# Side-chain swaps in a minibinder against a DUF2789 domain-containing protein

The site on this DUF2789 domain-containing protein mixes acidic side chains, which prefer water or a positive partner, with aromatic and aliphatic ones, which prefer burial. A binder has to accommodate both on one mostly helical surface.

Target sequence: MEQPVHHFSELFEQLGLPSDSESIERFIQRNSPLPEEMALADAPCWNEGQAEFLREAVEADADWAEVVDHLDASMHKTG

Starting minibinder, 77 residues: SEEAMLQAQAAELERMVDEIQNHPNFANFSKKHKAIHAFLKQVVARLKAGKQSHSQRRMTIKVVRRKLEKLLAKAAQ

In silico complex, binder last:
């Protein structure tokens, strides 16, 4: 009934990206690690609408903020 | 019902999308703001389709409404 708070597929679906687990893993692998000082939303992998959605999601909704923060951490990891 | 409420909210957001696009000042939006508007239009279309869970739609509506309100305010400037 209720979806898990930490569900990357829902975020990727809203971003208009392939949202299956394999596609998400490949996306993270191809675009990470981000430079230490680069905010997730500033990464070159997003178009302008995606970047702004990520910024607004953190400010507007605690559940989305947790998902976005997890993605941020995942993209700053090495290998 | 929650389904009816979510559908009404999505319709409201669609009207905001249209209001921005039809605003006299829309031609003066930067490429960035036009791209954001186009992206939000796609998100609203998915909300209207109603395929996503009620929880996902509630979370997304909050984000989209806030951003559309900011764009409407931008247009009024």
């Amino acid at each position: 009934m209720e979806q898990p708070v930490h569900h990357f597929s829902e975020l990727f679906e809203q971003l208009g990206l392939p949202s299956d687990s394999e596609s998400i893993e490949r996306f993270i692998q191809r675009n990470s690690p981000l430079p230490e000082e680069m905010a997730l939303a500033d990464a070159p992998c997003w178009n302008e609408g995606q970047a702004e959605f990520l910024r607004e999601a953190v400010e507007a909704d605690a559940d989305w903020a947790e998902v976005v923060d997890h993605l941020d951490a995942s993209m700053h990891k090495t290998g | 019902s929650e389904e009816a409420m979510l559908q009404a909210q999505a319709a409201e957001l669609e009207r905001m999308v249209d209001e921005i696009q039809n605003h006299p000042n829309f031609a003066n939006f930067s490429k960035k703001h036009k791209a954001i508007h186009a992206f939000l239009k796609q998100v609203v279309a998915r909300l209207k389709a109603g395929k996503q869970s009620h929880s996902q739609r509630r979370m997304t509506i909050k984000v989209v409404r806030r951003k559309l309100e900011k764009l409407l305010a931008k247009a009024a400037q």

All structures and binding effects here are computed predictions, and none has been measured. Each round makes one swap in the template, the best binder so far.

## Round 1: V43Q

Binder V43, in helix 2, only grazes target Q14. Note on V43Q: predicted binding goes down. No reliable pose emerges, so contacts cannot explain the loss. The template keeps V43.

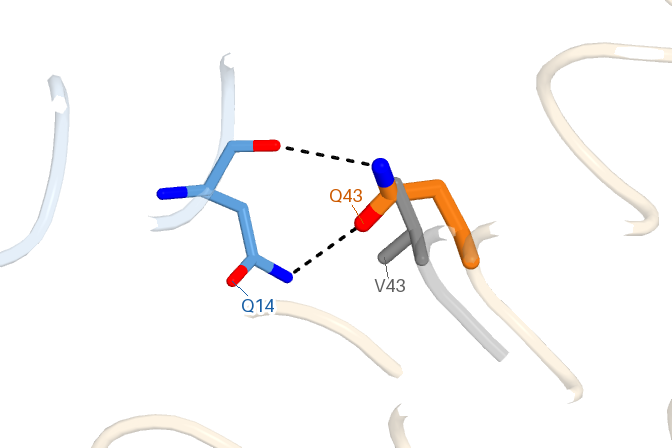
V43Q beside target Q14, with the old side chain in gray, the new one in orange and target residues in blue. Only one of the repeated predictions is pictured each time, with dashes for its possible hydrogen bonds; the text counts only contacts that most of the models share.

## Round 2: I36T

Binder I36, in helix 2, rests against target E52. For the binder carrying I36T, predicted association is disfavored relative to the template. The new contacts are uncertain, but the smaller, polar threonine probably offers less packing surface. I36 stays.

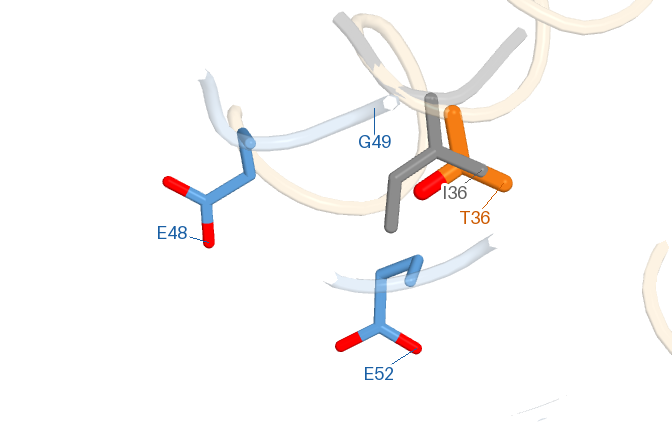
I36T with target E48, G49 and E52.

## Round 3: K70R

Binder K70, in helix 3, forms a salt bridge with target E56. The K70R swap reduces predicted affinity. The variant cannot be placed with confidence, though the result suggests that positive charge alone is not enough here. K70 stays.

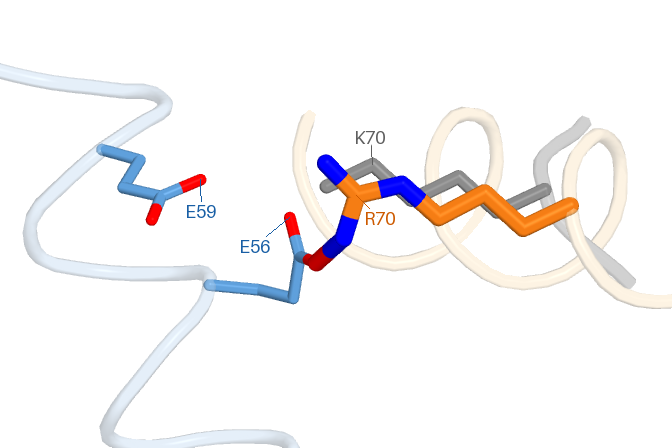
K70R with target E56 and E59.

## Round 4: F39Y

Binder F39, in helix 2, nestles among target L15, G49, Q50 and F53. Note on F39Y: predicted binding drops sharply. The pose is unresolved, but this template may struggle to accommodate the added hydroxyl. F39 stays.

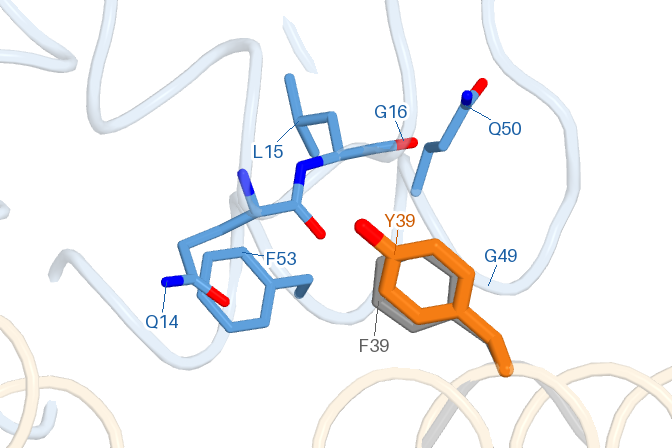
F39Y laid onto the earlier design's pose, near target Q14, L15, G49, Q50 and F53.

## Round 5: F39N

Asparagine replaces the same binder ring that lies against target L15 and F53. With F39N, modelled association is strongly disfavored relative to the template. No dependable pose results, and a short amide probably cannot replace the ring's nonpolar surface. The swap is dropped.

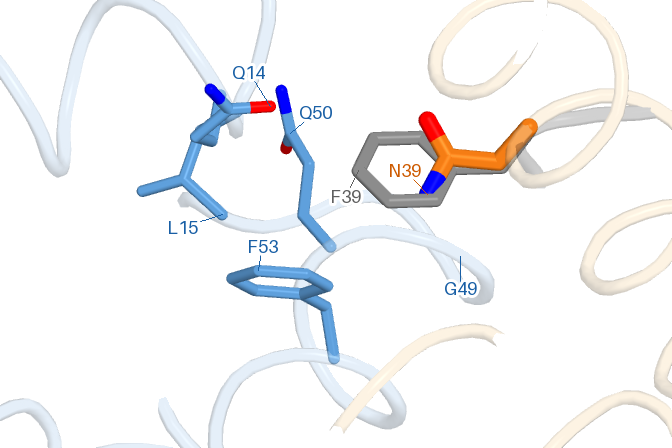
F39N laid onto the earlier design's pose, near target Q14, L15, G49, Q50 and F53.

## Round 6: F39Q

Glutamine, one carbon longer than asparagine, takes the place of binder F39 beside target L15 and F53. The F39Q swap greatly reduces predicted affinity. The geometry is again uncertain, but extra reach apparently does not make an amide a substitute for the ring. F39 stays.

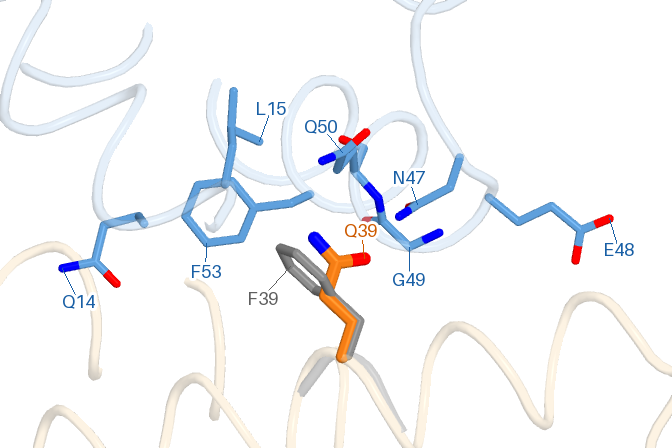
F39Q laid onto the earlier design's pose, near target L15, G49, Q50 and F53.

## Round 7: Q56H

Binder Q56, in helix 3, leans on target E10. Note on Q56H: computed binding goes down. Without a trustworthy pose, a poor fit of the rigid, polar ring is only a guess. The template is unchanged.

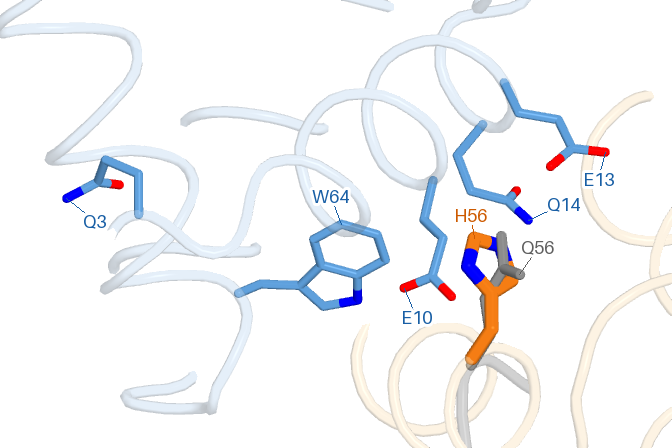
Q56H with target E10, E13, Q14 and W64.

## Round 8: V63R

Binder V63, in helix 3, sits against target F53, E56 and A57. For the binder carrying V63R, predicted association is heavily disfavored. No clear binding mode appears. Despite the nearby acids, arginine is probably too large and polar for this space, and V63 stays.

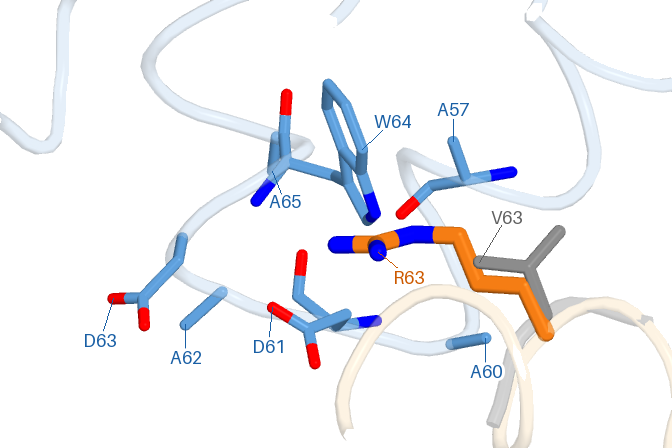
V63R laid onto the earlier design's pose, near target A57, A60, D61 and W64.

## Round 9: K67I

Binder K67, in helix 3, lies against target E52 and forms a salt bridge with it. The K67I swap greatly enhances predicted affinity and enters the template.

I67 gives up the bridge and packs against target E52 and E56. Elsewhere, binder A35 gains contact with target E48 and binder T60 with target F53, while binder R66 stops packing against target E56. Glutamates have nonpolar stems, and covering them may be worth more than an exposed ion pair. Better seating of both helices may also contribute.

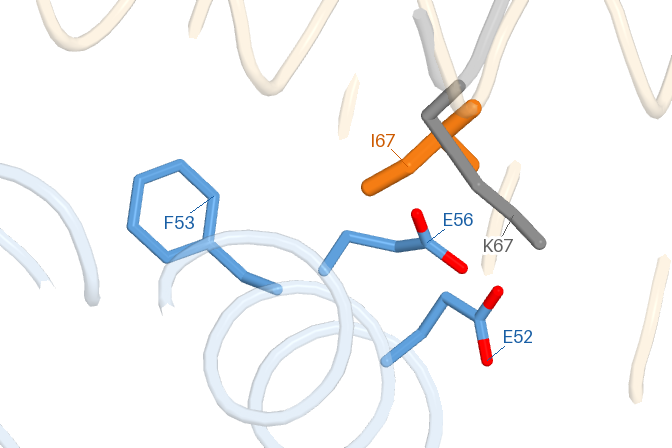
K67I with target E52, F53 and E56.

## Round 10: Q56I

Binder Q56, which touches target E10, now becomes isoleucine. Note on Q56I: predicted binding goes up, and the swap is carried forward.

I56 keeps the contact with target E10 and also reaches target W64. Nonpolar contact with that indole plausibly suits isoleucine better than glutamine or histidine. The gain comes despite losses at target Q14, namely its hydrogen bond with binder Q52 and its packing with binder T60.

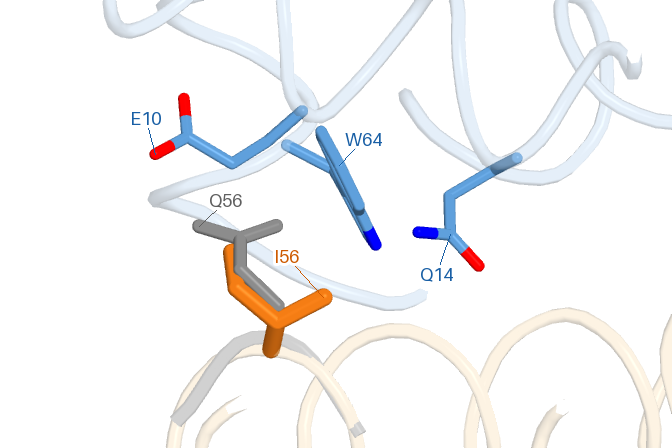
Q56I with target E10, Q14 and W64.

## Round 11: Q21E

Binder Q21, in helix 1, has no lasting contact with the target. For the binder carrying Q21E, predicted association is on par with the template. E21 also stays off the interface, which probably explains the result, although binder Q52 regains its hydrogen bond to target Q14. The template keeps Q21.

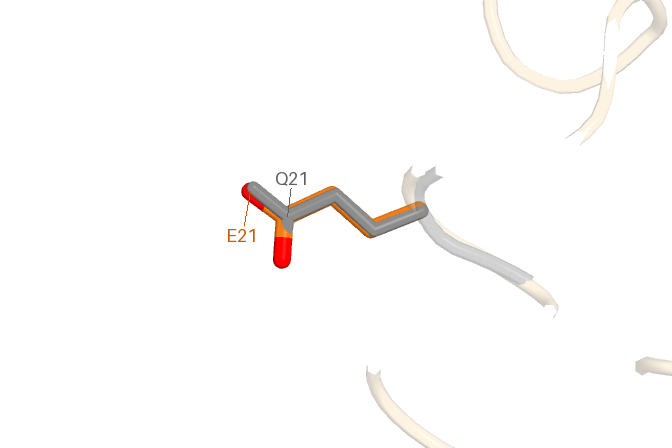
Q21E, with no target residue close enough to be drawn.

## Round 12: Q52D

Binder Q52, in a loop, only brushes target E13 and Q14. The Q52D swap enhances predicted affinity and joins the template.

D52 hydrogen-bonds to target Q14, though it sits near the like charge of target E13. Binder R46 trades its hydrogen bond to the backbone of target Q14 for a salt bridge with target E13. The rearranged polar network seems to outweigh the repulsion.

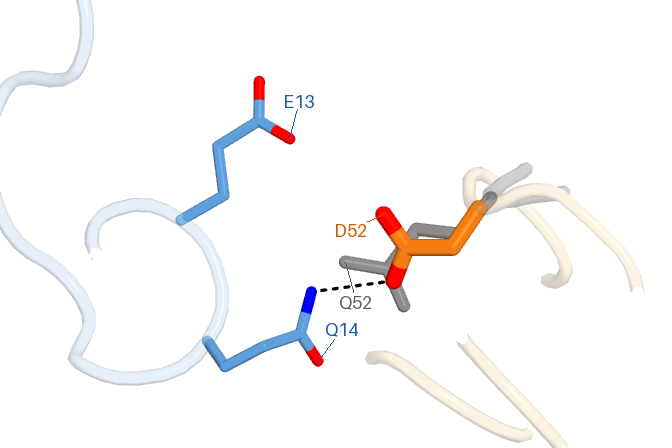
Q52D with target E13 and Q14.

## Round 13: I36T

In the current template, binder I36 touches target E48 as well as E52. Note on I36T: modelled binding goes down. T36 retains only target E52, while binder A35 loses target E48 and binder V63 loses target A60. Reduced nonpolar coverage would fit both this result and round 2. I36 stays.

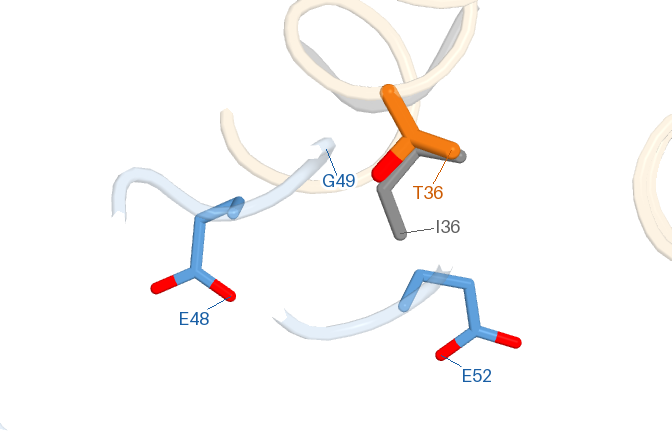
I36T with target E48, G49 and E52.

## Round 14: V63L

Binder V63 now contacts target F53, E56, A57 and A60. With V63L, computed association is disfavored relative to the template.

L63 exchanges target A60 for D61, which binder M59 no longer touches. Binder T60 loses its hydrogen bond to target Q14 and its contact with target F53. The larger side chain probably displaces its neighbors, in line with the arginine result. V63 stays.

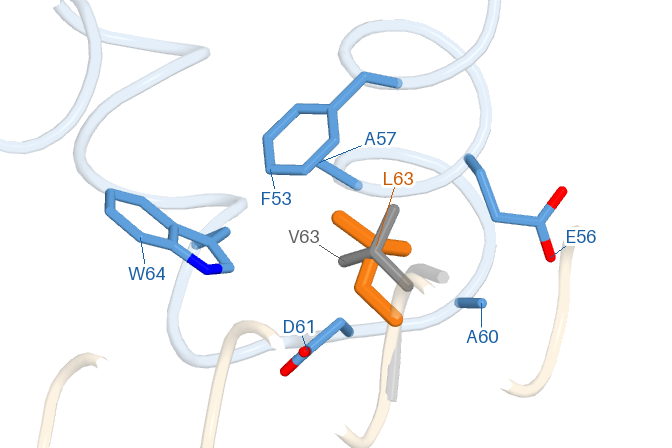
V63L with target F53, E56, A57, A60 and D61.

## Round 15: F39H

Binder F39 still lies among target L15, G49, Q50 and F53. The F39H swap reduces predicted affinity.

H39 hydrogen-bonds to the backbone of target Q14 and keeps target L15 and G49, but loses Q50 and F53. Binder A35, T60 and V63 also lose links to target E48, Q14 and A60, respectively. The new bond apparently cannot repay the lost packing, and F39 stays.

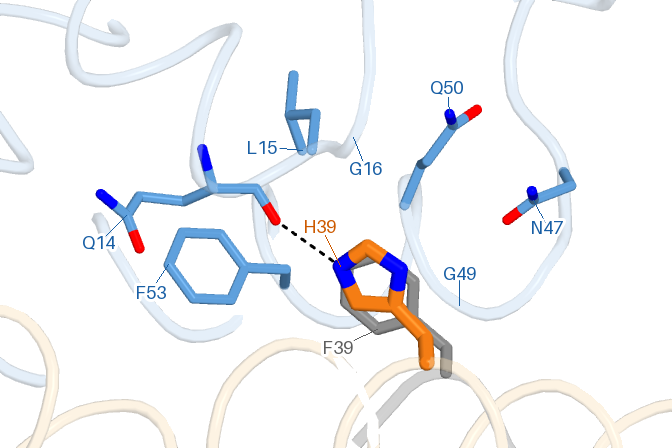
F39H with target Q14, L15, G49, Q50 and F53.

## Round 16: F39Y

Tyrosine again replaces binder F39 at target L15, G49, Q50 and F53, this time in the updated template. Note on F39Y: predicted binding stays about level.

Y39 preserves the ring's packing and adds a hydrogen bond to the backbone of target Q14, which may just offset the cost of burying a hydroxyl. The contacts do not explain the contrast with round 4, though the improved interface may be more tolerant. The template keeps F39.

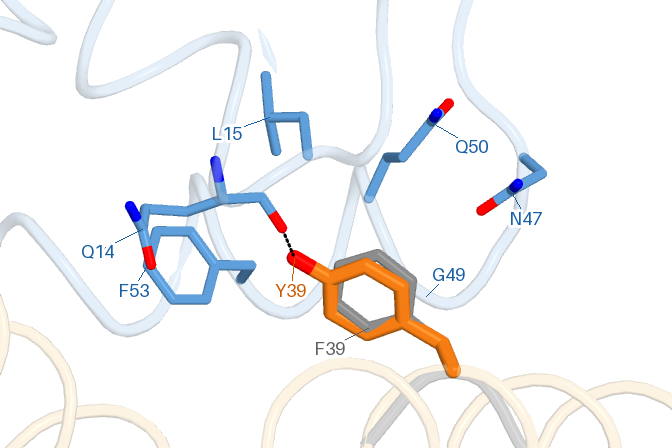
F39Y with target Q14, L15, G49, Q50 and F53.

## The resulting design: Q52D/Q56I/K67I

The best design carries Q52D/Q56I/K67I. It is predicted to bind far better than the start, with a confidently modelled interface.

Final sequence: SEEAMLQAQAAELERMVDEIQNHPNFANFSKKHKAIHAFLKQVVARLKAGKDSHSIRRMTIKVVRRILEKLLAKAAQ

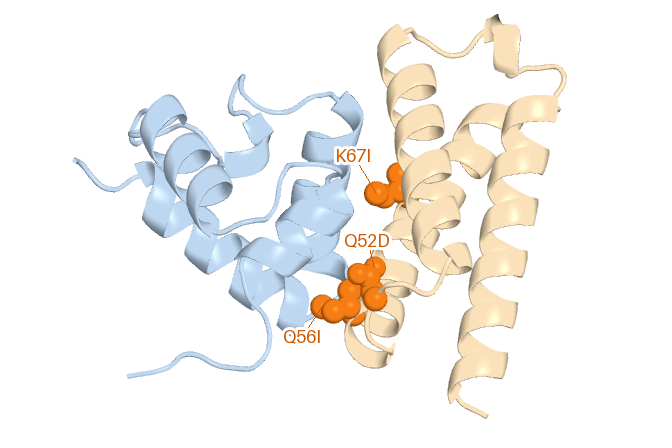
The whole final complex, with the target in pale blue, the binder in pale orange and the side chains that differ from the start as orange spheres.

## What this target wants

Despite the target's acidity, the predictions favor a binder with a nonpolar center. Position 39 prefers a large aromatic ring against target L15 and F53, with phenylalanine the safer choice and tyrosine tolerated only in the improved template. Position 63 prefers compact valine. Isoleucine suits positions 36 and 67, against target glutamates, and position 56, against target E10 and W64.

Around that center, the favored design makes polar contacts. Binder D52 and T60 hydrogen-bond to target Q14, while binder R46, K62, R66 and K70 pair with target acids. Of these, only positions 52 and 70 are tested directly, favoring aspartate over glutamine and lysine over arginine.

The predictions argue against amides or histidine at binder position 39, larger side chains at 63, threonine at 36, glutamine at 43 and histidine at 56. They also caution against giving every acid a positive partner, since the largest predicted gain comes from replacing a salt-bridging lysine with isoleucine.